The binder covers a patch of SarZ, an HTH-type transcriptional regulator from Bacillota, where helices and loops present a mix of nonpolar side chains, threonines and charged groups.

Target sequence: MSYDNLKIDNQICFALYACSKEMIKQYQPLLAPLGITYTQYIVLLVLWERDNITVKELGEPLHLDSGTLTPLLKKLEVQGLVERIRSTGDERNVYIKLTKRGIALKEEARKIPEKMFCSTGMSLDEANSIHKQLKSLLEKLM

Starting 78-residue minibinder: SRTEEIMELIRELAREIRRAARELRERGNDEEAEEFLEEAEEWVASARRNADNPYQLEAINFFLMEVLDELREILRRN

Here is the predicted structure of the unmutated complex.
Amino acid sequence: MSYDNLKIDNQICFALYACSKEMIKQYQPLLAPLGITYTQYIVLLVLWERDNITVKELGEPLHLDSGTLTPLLKKLEVQGLVERIRSTGDERNVYIKLTKRGIALKEEARKIPEKMFCSTGMSLDEANSIHKQLKSLLEKLM
Amino acid sequence: SRTEEIMELIRELAREIRRAARELRERGNDEEAEEFLEEAEEWVASARRNADNPYQLEAINFFLMEVLDELREILRRN
Repeated sequence: MSYDNLKIDNQICFALYACSKEMIKQYQPLLAPLGITYTQYIVLLVLWERDNITVKELGEPLHLDSGTLTPLLKKLEVQGLVERIRSTGDERNVYIKLTKRGIALKEEARKIPEKMFCSTGMSLDEANSIHKQLKSLLEKLM
Repeated sequence: SRTEEIMELIRELAREIRRAARELRERGNDEEAEEFLEEAEEWVASARRNADNPYQLEAINFFLMEVLDELREILRRN
């Protein structure tokens, strides 16, 4: 492929931006029945894999600081999906633990990744290749 | 600068959320409106703590857009 350096159609940055926006937008109707937003969903994805972790540990796979996560976690707590537990003796550590409702929500969410995958029209091989390349790019940019 | 531009977008979103939350309060939903007003304040505080980090500010901006969308949906139904 020949690159003309200022054509918008040749800009990887814009392609990534547009795909991200469109995919997140398509999650919204799938997540609405569960009563959660996309950002709440990605937090829950981490907790469903590793429950009862610190806010710092939760932020690492999401590339988010604890200060960024605090308002989101407070909302999840109000919704009854998580508990925010401050460590005795060291108030710097806040642990995030799923409630029974938060754990149960995982089962309702089980269909969402497959539905999103089907909506893209990609083969499994295409999806895996894109995922690997995006992770590699992110590591290079960080 | 990029961070100043994102901060201004964040402030604009917060102003829109406050306006919509006040409309919700005028309709009689005081408790829910206060929750949105408090949330908007917390997001702005979070943005100030990340004022030099454009990645975190972009995330906060996106999160605020979700809050505004949620609030507008509530207003549409009420």

All structures and binding effects here are computed predictions, not measurements. Mutations are always in the binder, and the residues they contact belong to the target. Each mutant is made from, and compared with, the best design so far.

## Mutant 1

Binder Gln56 hydrogen-bonds to target Thr68 and the backbone of His63 and Asp65, while Glu70 pairs with Lys75. Do Gln56Asn and Glu70Phe improve recognition?

No, predicted recognition worsens greatly, and no reliable pose emerges. Asparagine may be too short, and phenylalanine cannot form a salt bridge.

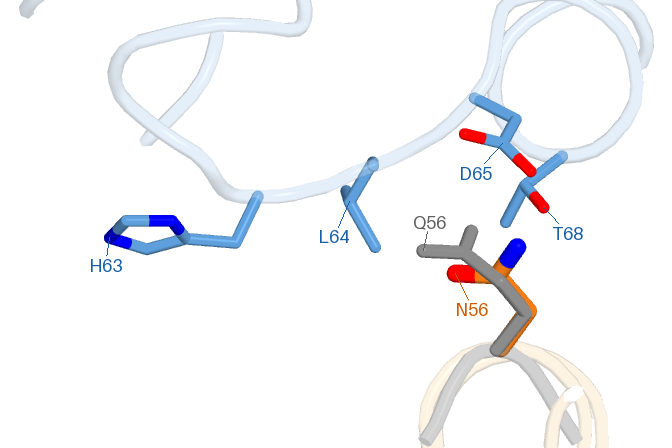
Gln56Asn overlaid on the earlier pose, with the old side chain gray, the new orange, and target His63, Leu64, Asp65 and Thr68 blue. Only one of the repeated predictions is pictured each time, with dashes for its possible hydrogen bonds; only those that persist from model to model count as bonds in the text.

## Mutant 2

Binder Ser46 and Arg49 hydrogen-bond to the backbone of target Gly67. Would you agree that Ser46His with Arg49Leu binds better?

No, it is predicted to bind worse, with uncertain placement. Losing those bonds may be responsible.

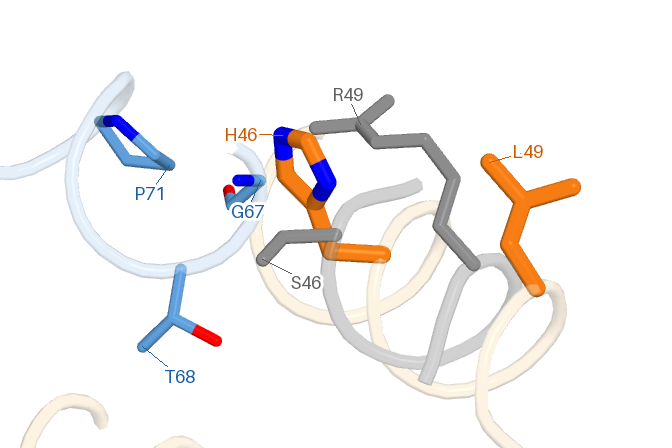
Ser46His and Arg49Leu beside target Gly67, Thr68 and Pro71.

## Mutant 3

Binder Asn50 and Gln56 both hydrogen-bond to target Thr68. Do Asn50Ala and Gln56Leu compromise binding?

Yes, predicted binding suffers badly, leaving no trustworthy pose, probably because neither new side chain can hydrogen-bond.

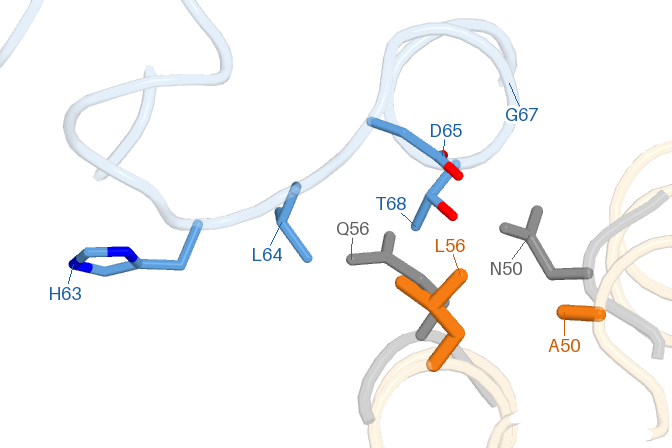
Asn50Ala and Gln56Leu near target His63, Asp65 and Thr68.

## Mutant 4

Binder Glu39 pairs with target Lys75, and Arg49 bonds to Gly67. With Glu39Asp and Arg49Met, does the binder hold on any differently?

Not really: the predicted hold is similar, so the starting design stays. Asp39 keeps its salt bridge, Glu70 loses its own, and Met49 only grazes Gly67, suggesting that Arg49's bond is dispensable.

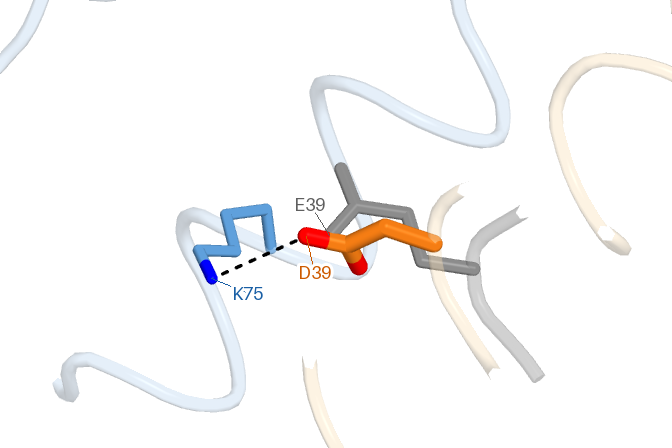
Glu39Asp beside target Lys75.

## Mutant 5

Binder Glu42 touches target Pro71 and pairs with Lys74, while Phe63 rests against Thr39, Leu64 and Thr68. Do Glu42Asp and Phe63Met push affinity up or down?

Up, in the prediction, and both carry forward. Asp42 keeps the same partners, Met63 settles against Thr39 and Leu72, and binder Glu38 gains a salt bridge to Lys74. Flexible methionine may fit better, though either mutation could account for the gain.

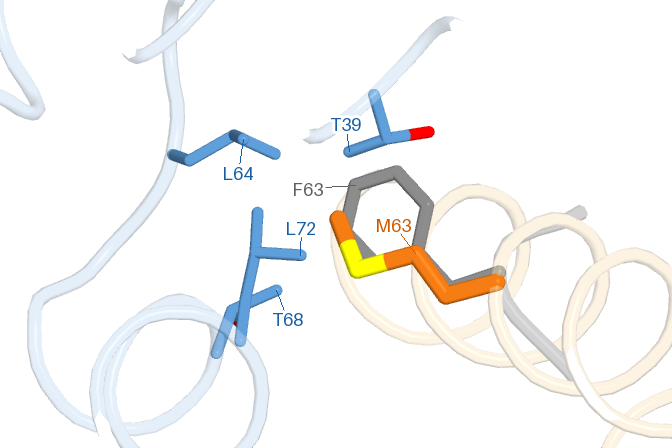
Phe63Met among target Thr39, Leu64, Thr68 and Leu72.

## Mutant 6

Binder Asn50 now just brushes target Asp65, Gly67 and Thr68, and Tyr55 lies against His63. Do Asn50Arg and Tyr55Arg improve recognition?

No, modelled recognition worsens. Arg50 forms a salt bridge with Asp65, but Arg55 leaves His63 and Met63 leaves Leu72. The lost packing may outweigh the new charge pair.

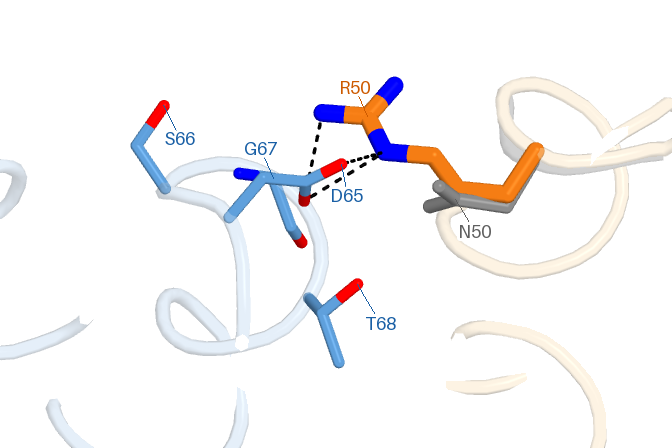
Asn50Arg near target Asp65, Gly67 and Thr68.

## Mutant 7

Binder Ser46 bonds to target Gly67, Arg49 skims it, Tyr55 touches His63, and Phe62 touches Ile24. Would you agree that Ser46Arg, Arg49Lys, Tyr55Leu and Phe62Leu make a better binder?

No, predicted binding is worse. Binder Leu62 adds Tyr38 and Thr39, but Glu38 loses its salt bridge, and Glu39 and Asp42 lose packing against Lys75 and Pro71. The binder's second helix may sit less snugly.

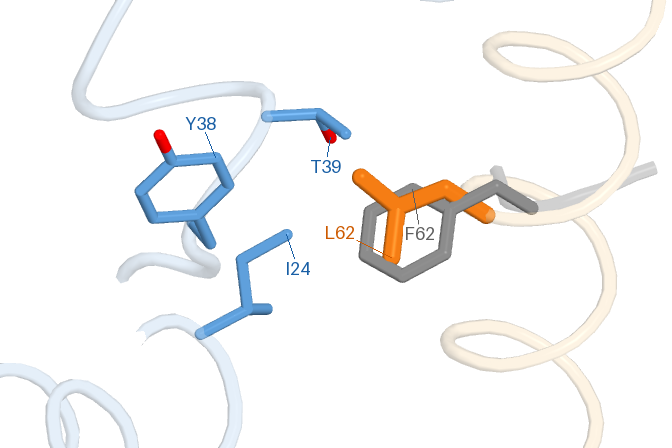
Phe62Leu beside target Ile24, Tyr38 and Thr39.

## Mutant 8

Binder Asn50 lightly touches target Asp65, and Ala59 barely reaches Leu64 and Thr68. Do Asn50Arg and Ala59Val compromise binding?

Yes, severely in the prediction. Two larger side chains might crowd this version of the interface, but there is no dependable pose to confirm it.

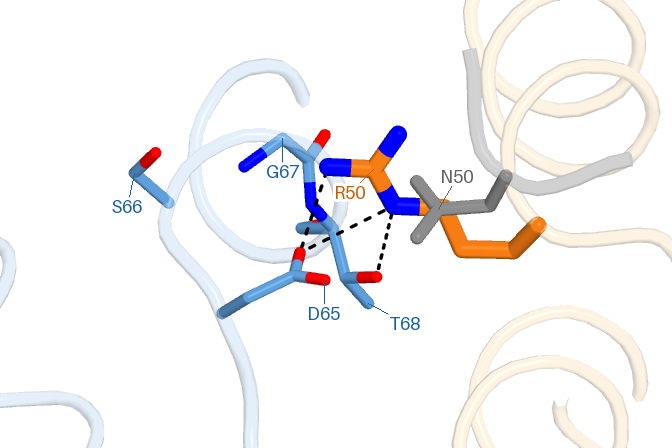
Asn50Arg with target Asp65, Ser66, Gly67 and Thr68.

## Mutant 9

Binder Asp30 and Pro54 make no lasting contact, while Phe62 meets target Ile24 and Met63 meets Thr39 and Leu72. Do Asp30Thr, Pro54Ser, Phe62Leu and Met63Gln change the hold?

Yes, the predicted hold is far weaker and the placement unresolved. Polar glutamine may suit Leu72 poorly, although four mutations blur the cause.

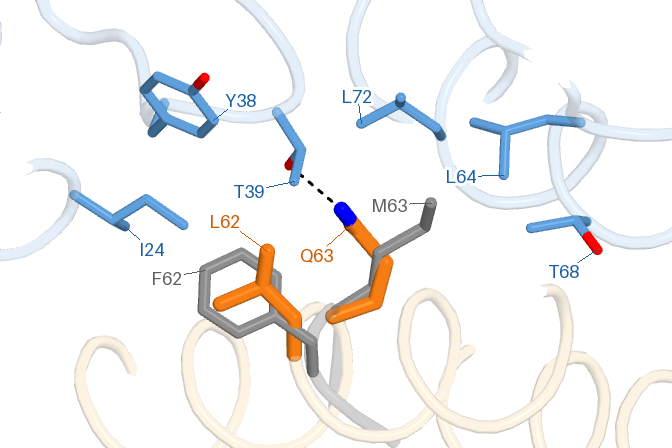
Met63Gln and Phe62Leu near target Ile24, Thr39 and Leu72.

## Mutant 10

Binder Glu38 and Glu70 pair with target Lys74 and Lys75, Tyr55 touches His63, and Gln56 grips the His63–Asp65 loop. Do Glu38Ile, Tyr55Phe, Gln56Glu and Glu70Phe move affinity up or down?

Predicted affinity goes down, and the binder shifts. Phe70 finds packing around Thr37, but both salt bridges and the His63 contacts vanish. Glu56 sits near Asp65, where like charges probably repel.

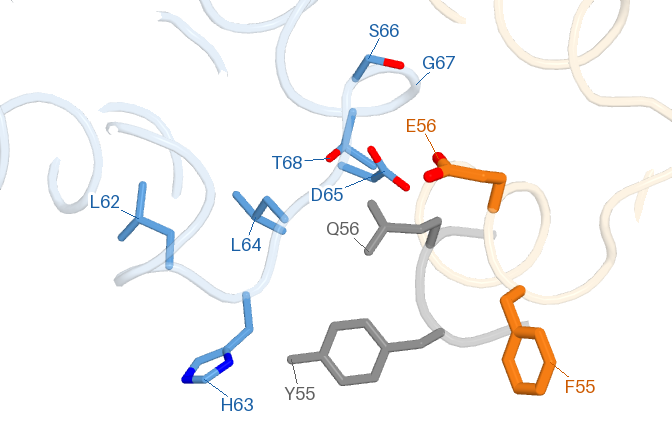
Gln56Glu and Tyr55Phe near target His63, Asp65 and Gly67.

## Mutant 11

Binder Glu39 pairs with target Lys75, Gln56 holds the loop, Ile60 touches Thr68, and Glu66 hydrogen-bonds to Thr37, Tyr38 and Thr39. Do Glu39Gln, Gln56Met, Ile60Val and Glu66Arg improve recognition?

No, computed recognition falls sharply, with no convincing pose. The hydrogen-bond networks at binder positions 56 and 66 are probably both disrupted.

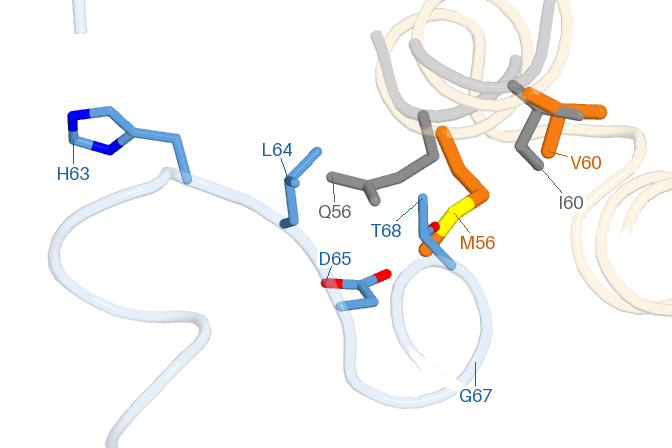
Gln56Met and Ile60Val overlaid on the earlier pose, near target His63, Asp65 and Thr68.

## Mutant 12

Binder Trp43 covers target Pro71 and Leu72, while Ser46 bonds to Gly67 and touches Pro71. Would you agree that Trp43Met with Ser46Tyr binds better?

Yes, it is predicted to, and both are kept. Met43 retains Pro71, while Tyr46 hydrogen-bonds to Asp65 and lies across Gly67 and Thr68. Glycine, lacking a side chain, plausibly leaves room for the ring.

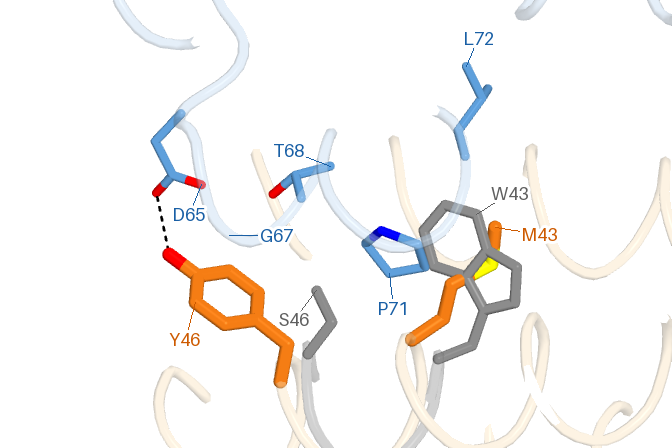
Ser46Tyr and Trp43Met with target Asp65, Gly67, Pro71 and Leu72.

## Mutant 13

Binder Glu39 pairs with target Lys75, and Tyr46 bonds to Asp65. Do Glu39Gln and Tyr46His compromise binding?

Yes, predicted binding weakens. His46 bonds to Asp65 and Thr68, but no longer packs against Asp65. Gln39 keeps its packing without the salt bridge, and Met63 leaves Leu72. These losses may add up.

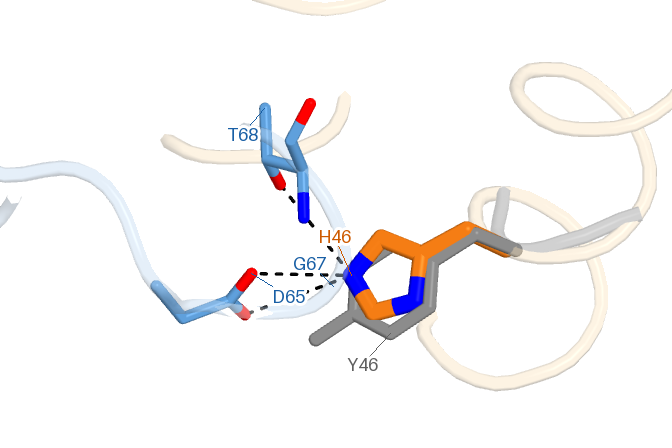
Tyr46His beside target Asp65, Gly67 and Thr68.

## Mutant 14

Binder Tyr46 spans target Asp65, Gly67 and Thr68, and Ile60 grazes Thr68. With Tyr46Met and Ile60Leu, does the binder hold on differently?

Yes, its modelled hold loosens. Leu60 presses against Thr68 and Met46 against Gly67 and Pro71, but nothing replaces the bond to Asp65, which may explain the decline.

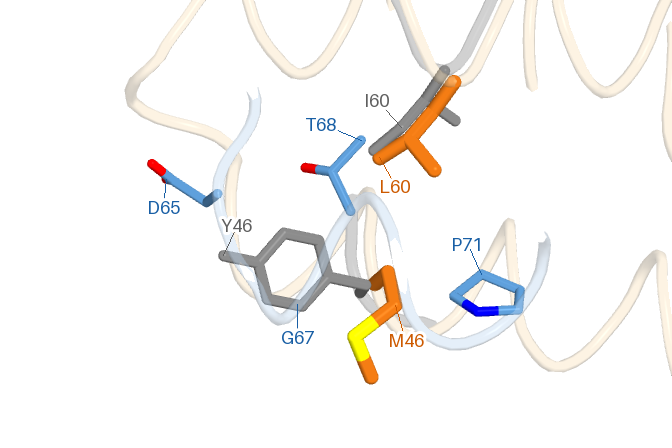
Tyr46Met and Ile60Leu near target Asp65, Gly67, Thr68 and Pro71.

## Mutant 15

Binder Glu39 pairs with target Lys75 and, like Met43, touches Pro71. Do Glu39Tyr and Met43Leu push affinity up or down?

Predicted affinity rises, and both carry forward. Tyr39 spreads over Pro71, Leu72 and Lys75, Leu43 keeps Pro71, and binder Phe36 reaches Lys75. Broader packing seems to more than repay the lost salt bridge.

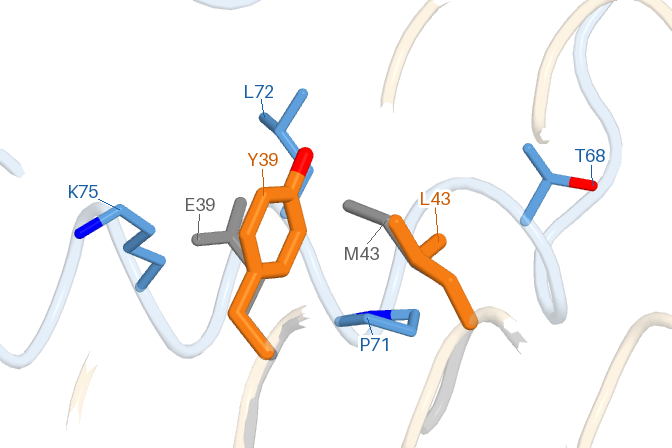
Glu39Tyr and Met43Leu beside target Pro71, Leu72 and Lys75.

## Mutant 16

Binder Gln56 bonds to target His63, Asp65 and Thr68, while Phe62 touches Ile24 and Tyr38. Do Gln56Asn and Phe62Val improve recognition?

No, predicted recognition is far worse. Asn56 still bonds to Asp65 and Thr68 but misses His63 and Leu64, and Val62 touches only Thr39. Both side chains may be too short.

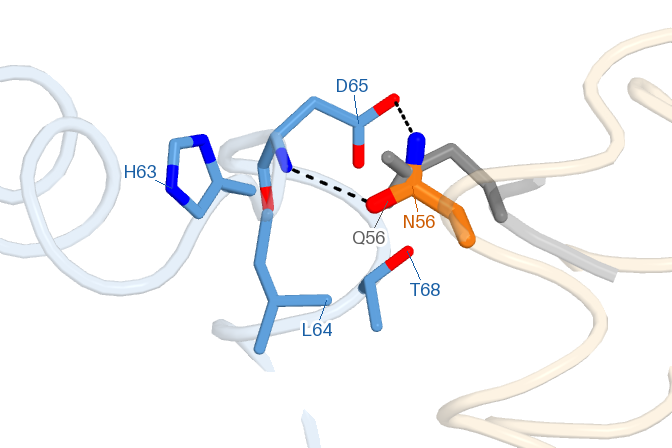
Gln56Asn with target His63, Leu64, Asp65 and Thr68.

## Mutant 17

Binder Tyr46 bonds to target Asp65, Asn50 has no steady partner, Ala59 skims Leu64, and Phe62 meets Ile24 and Tyr38. Would you agree that Tyr46Ala, Asn50Arg, Ala59Val and Phe62Leu make a better binder?

Yes, predicted binding improves, and all four are kept. Arg50 pairs with Asp65 and bonds to Thr68, Val59 rests on Leu64, and binder Leu62 contacts Ile24 and Thr39. Small Ala46 may let arginine take over Asp65. Yet Arg50 and Val59 fare badly beside small Ser46 in mutant 8, so other neighbours probably matter too.

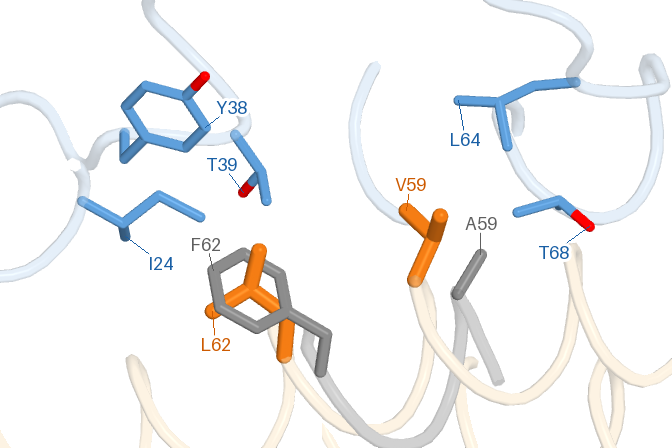
Phe62Leu and Ala59Val among target Ile24, Thr39 and Leu64.

## Mutant 18

Binder Glu26 makes no lasting contact, while Tyr55 bonds to the backbone of target Leu62 and touches His63 and Leu64. Do Glu26Arg and Tyr55Arg compromise binding?

No, predicted binding is about equal, and neither is adopted. Arg26 finds no partner and Arg55 keeps only His63, suggesting that tyrosine's extra contacts add little.

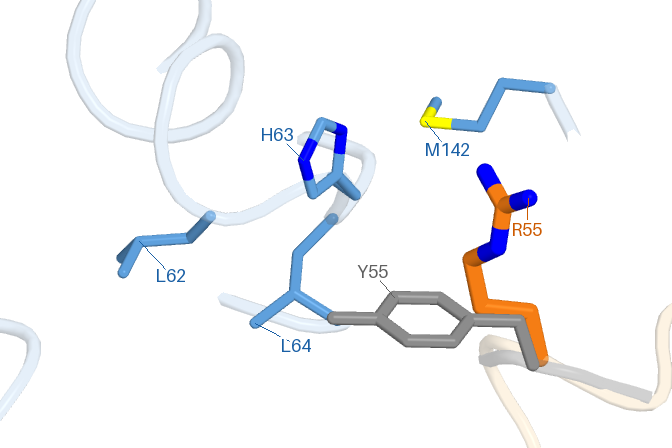
Tyr55Arg near target Leu62, His63 and Leu64.

## Mutant 19

Binder Glu35 brushes target Lys75 and Val78, and Gln56 bonds to the loop and Thr68. Do Glu35Asn and Gln56Ile change the hold?

Yes, the predicted hold weakens. Asn35 remains peripheral, Ile56 merely rests on Thr68, and Arg50 loses its packing and its bond to Thr68. The missing hydrogen bonds are the likely cause.

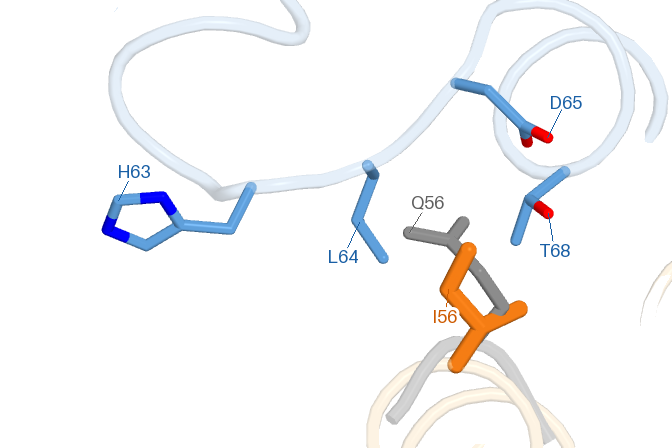
Gln56Ile beside target His63, Leu64, Asp65 and Thr68.

## What the predictions favor

The best design overall is mutant 17, predicted to bind far better than the start: SRTEEIMELIRELAREIRRAARELRERGNDEEAEEFLEYAEDLVAAARRRADNPYQLEVINLMLMEVLDELREILRRN

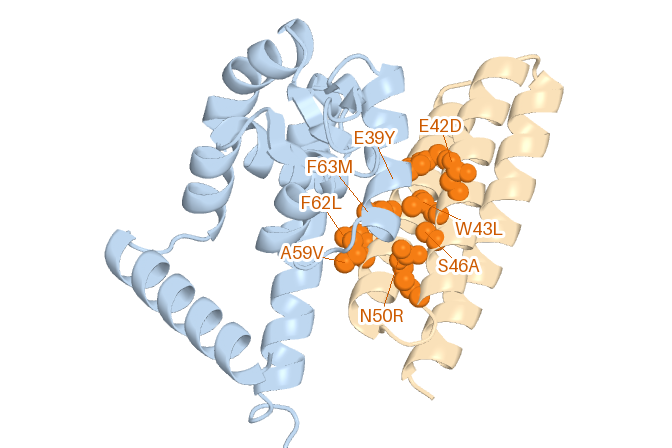
The final complex, with the target pale blue, the binder pale orange, and side chains that differ from the start as orange spheres.

The predictions favor two polar anchors on the binder: Gln56 for the target's His63–Asp65 backbone and Thr68, and Glu66 for target Thr37 through Thr39. Every mutant replacing either fares worse, although each carries other mutations and Glu66 is changed only once.

Around these anchors, they favor nonpolar binder side chains: Val59 on target Leu64, Leu62 on Ile24, Met63 on Thr39 and Leu72, and Leu43 with the Tyr39 ring around Pro71. Target Lys74 suits an acid such as binder Asp42, and target Asp65 suits a hydrogen-bond donor, either Tyr46 or, with suitable neighbours, Arg50.

They argue against a shorter, nonpolar or acidic residue at binder position 56 and, more tentatively, against valine at 62, glutamine at 63, or giving up a polar contact without a new bond or broader packing to repay it.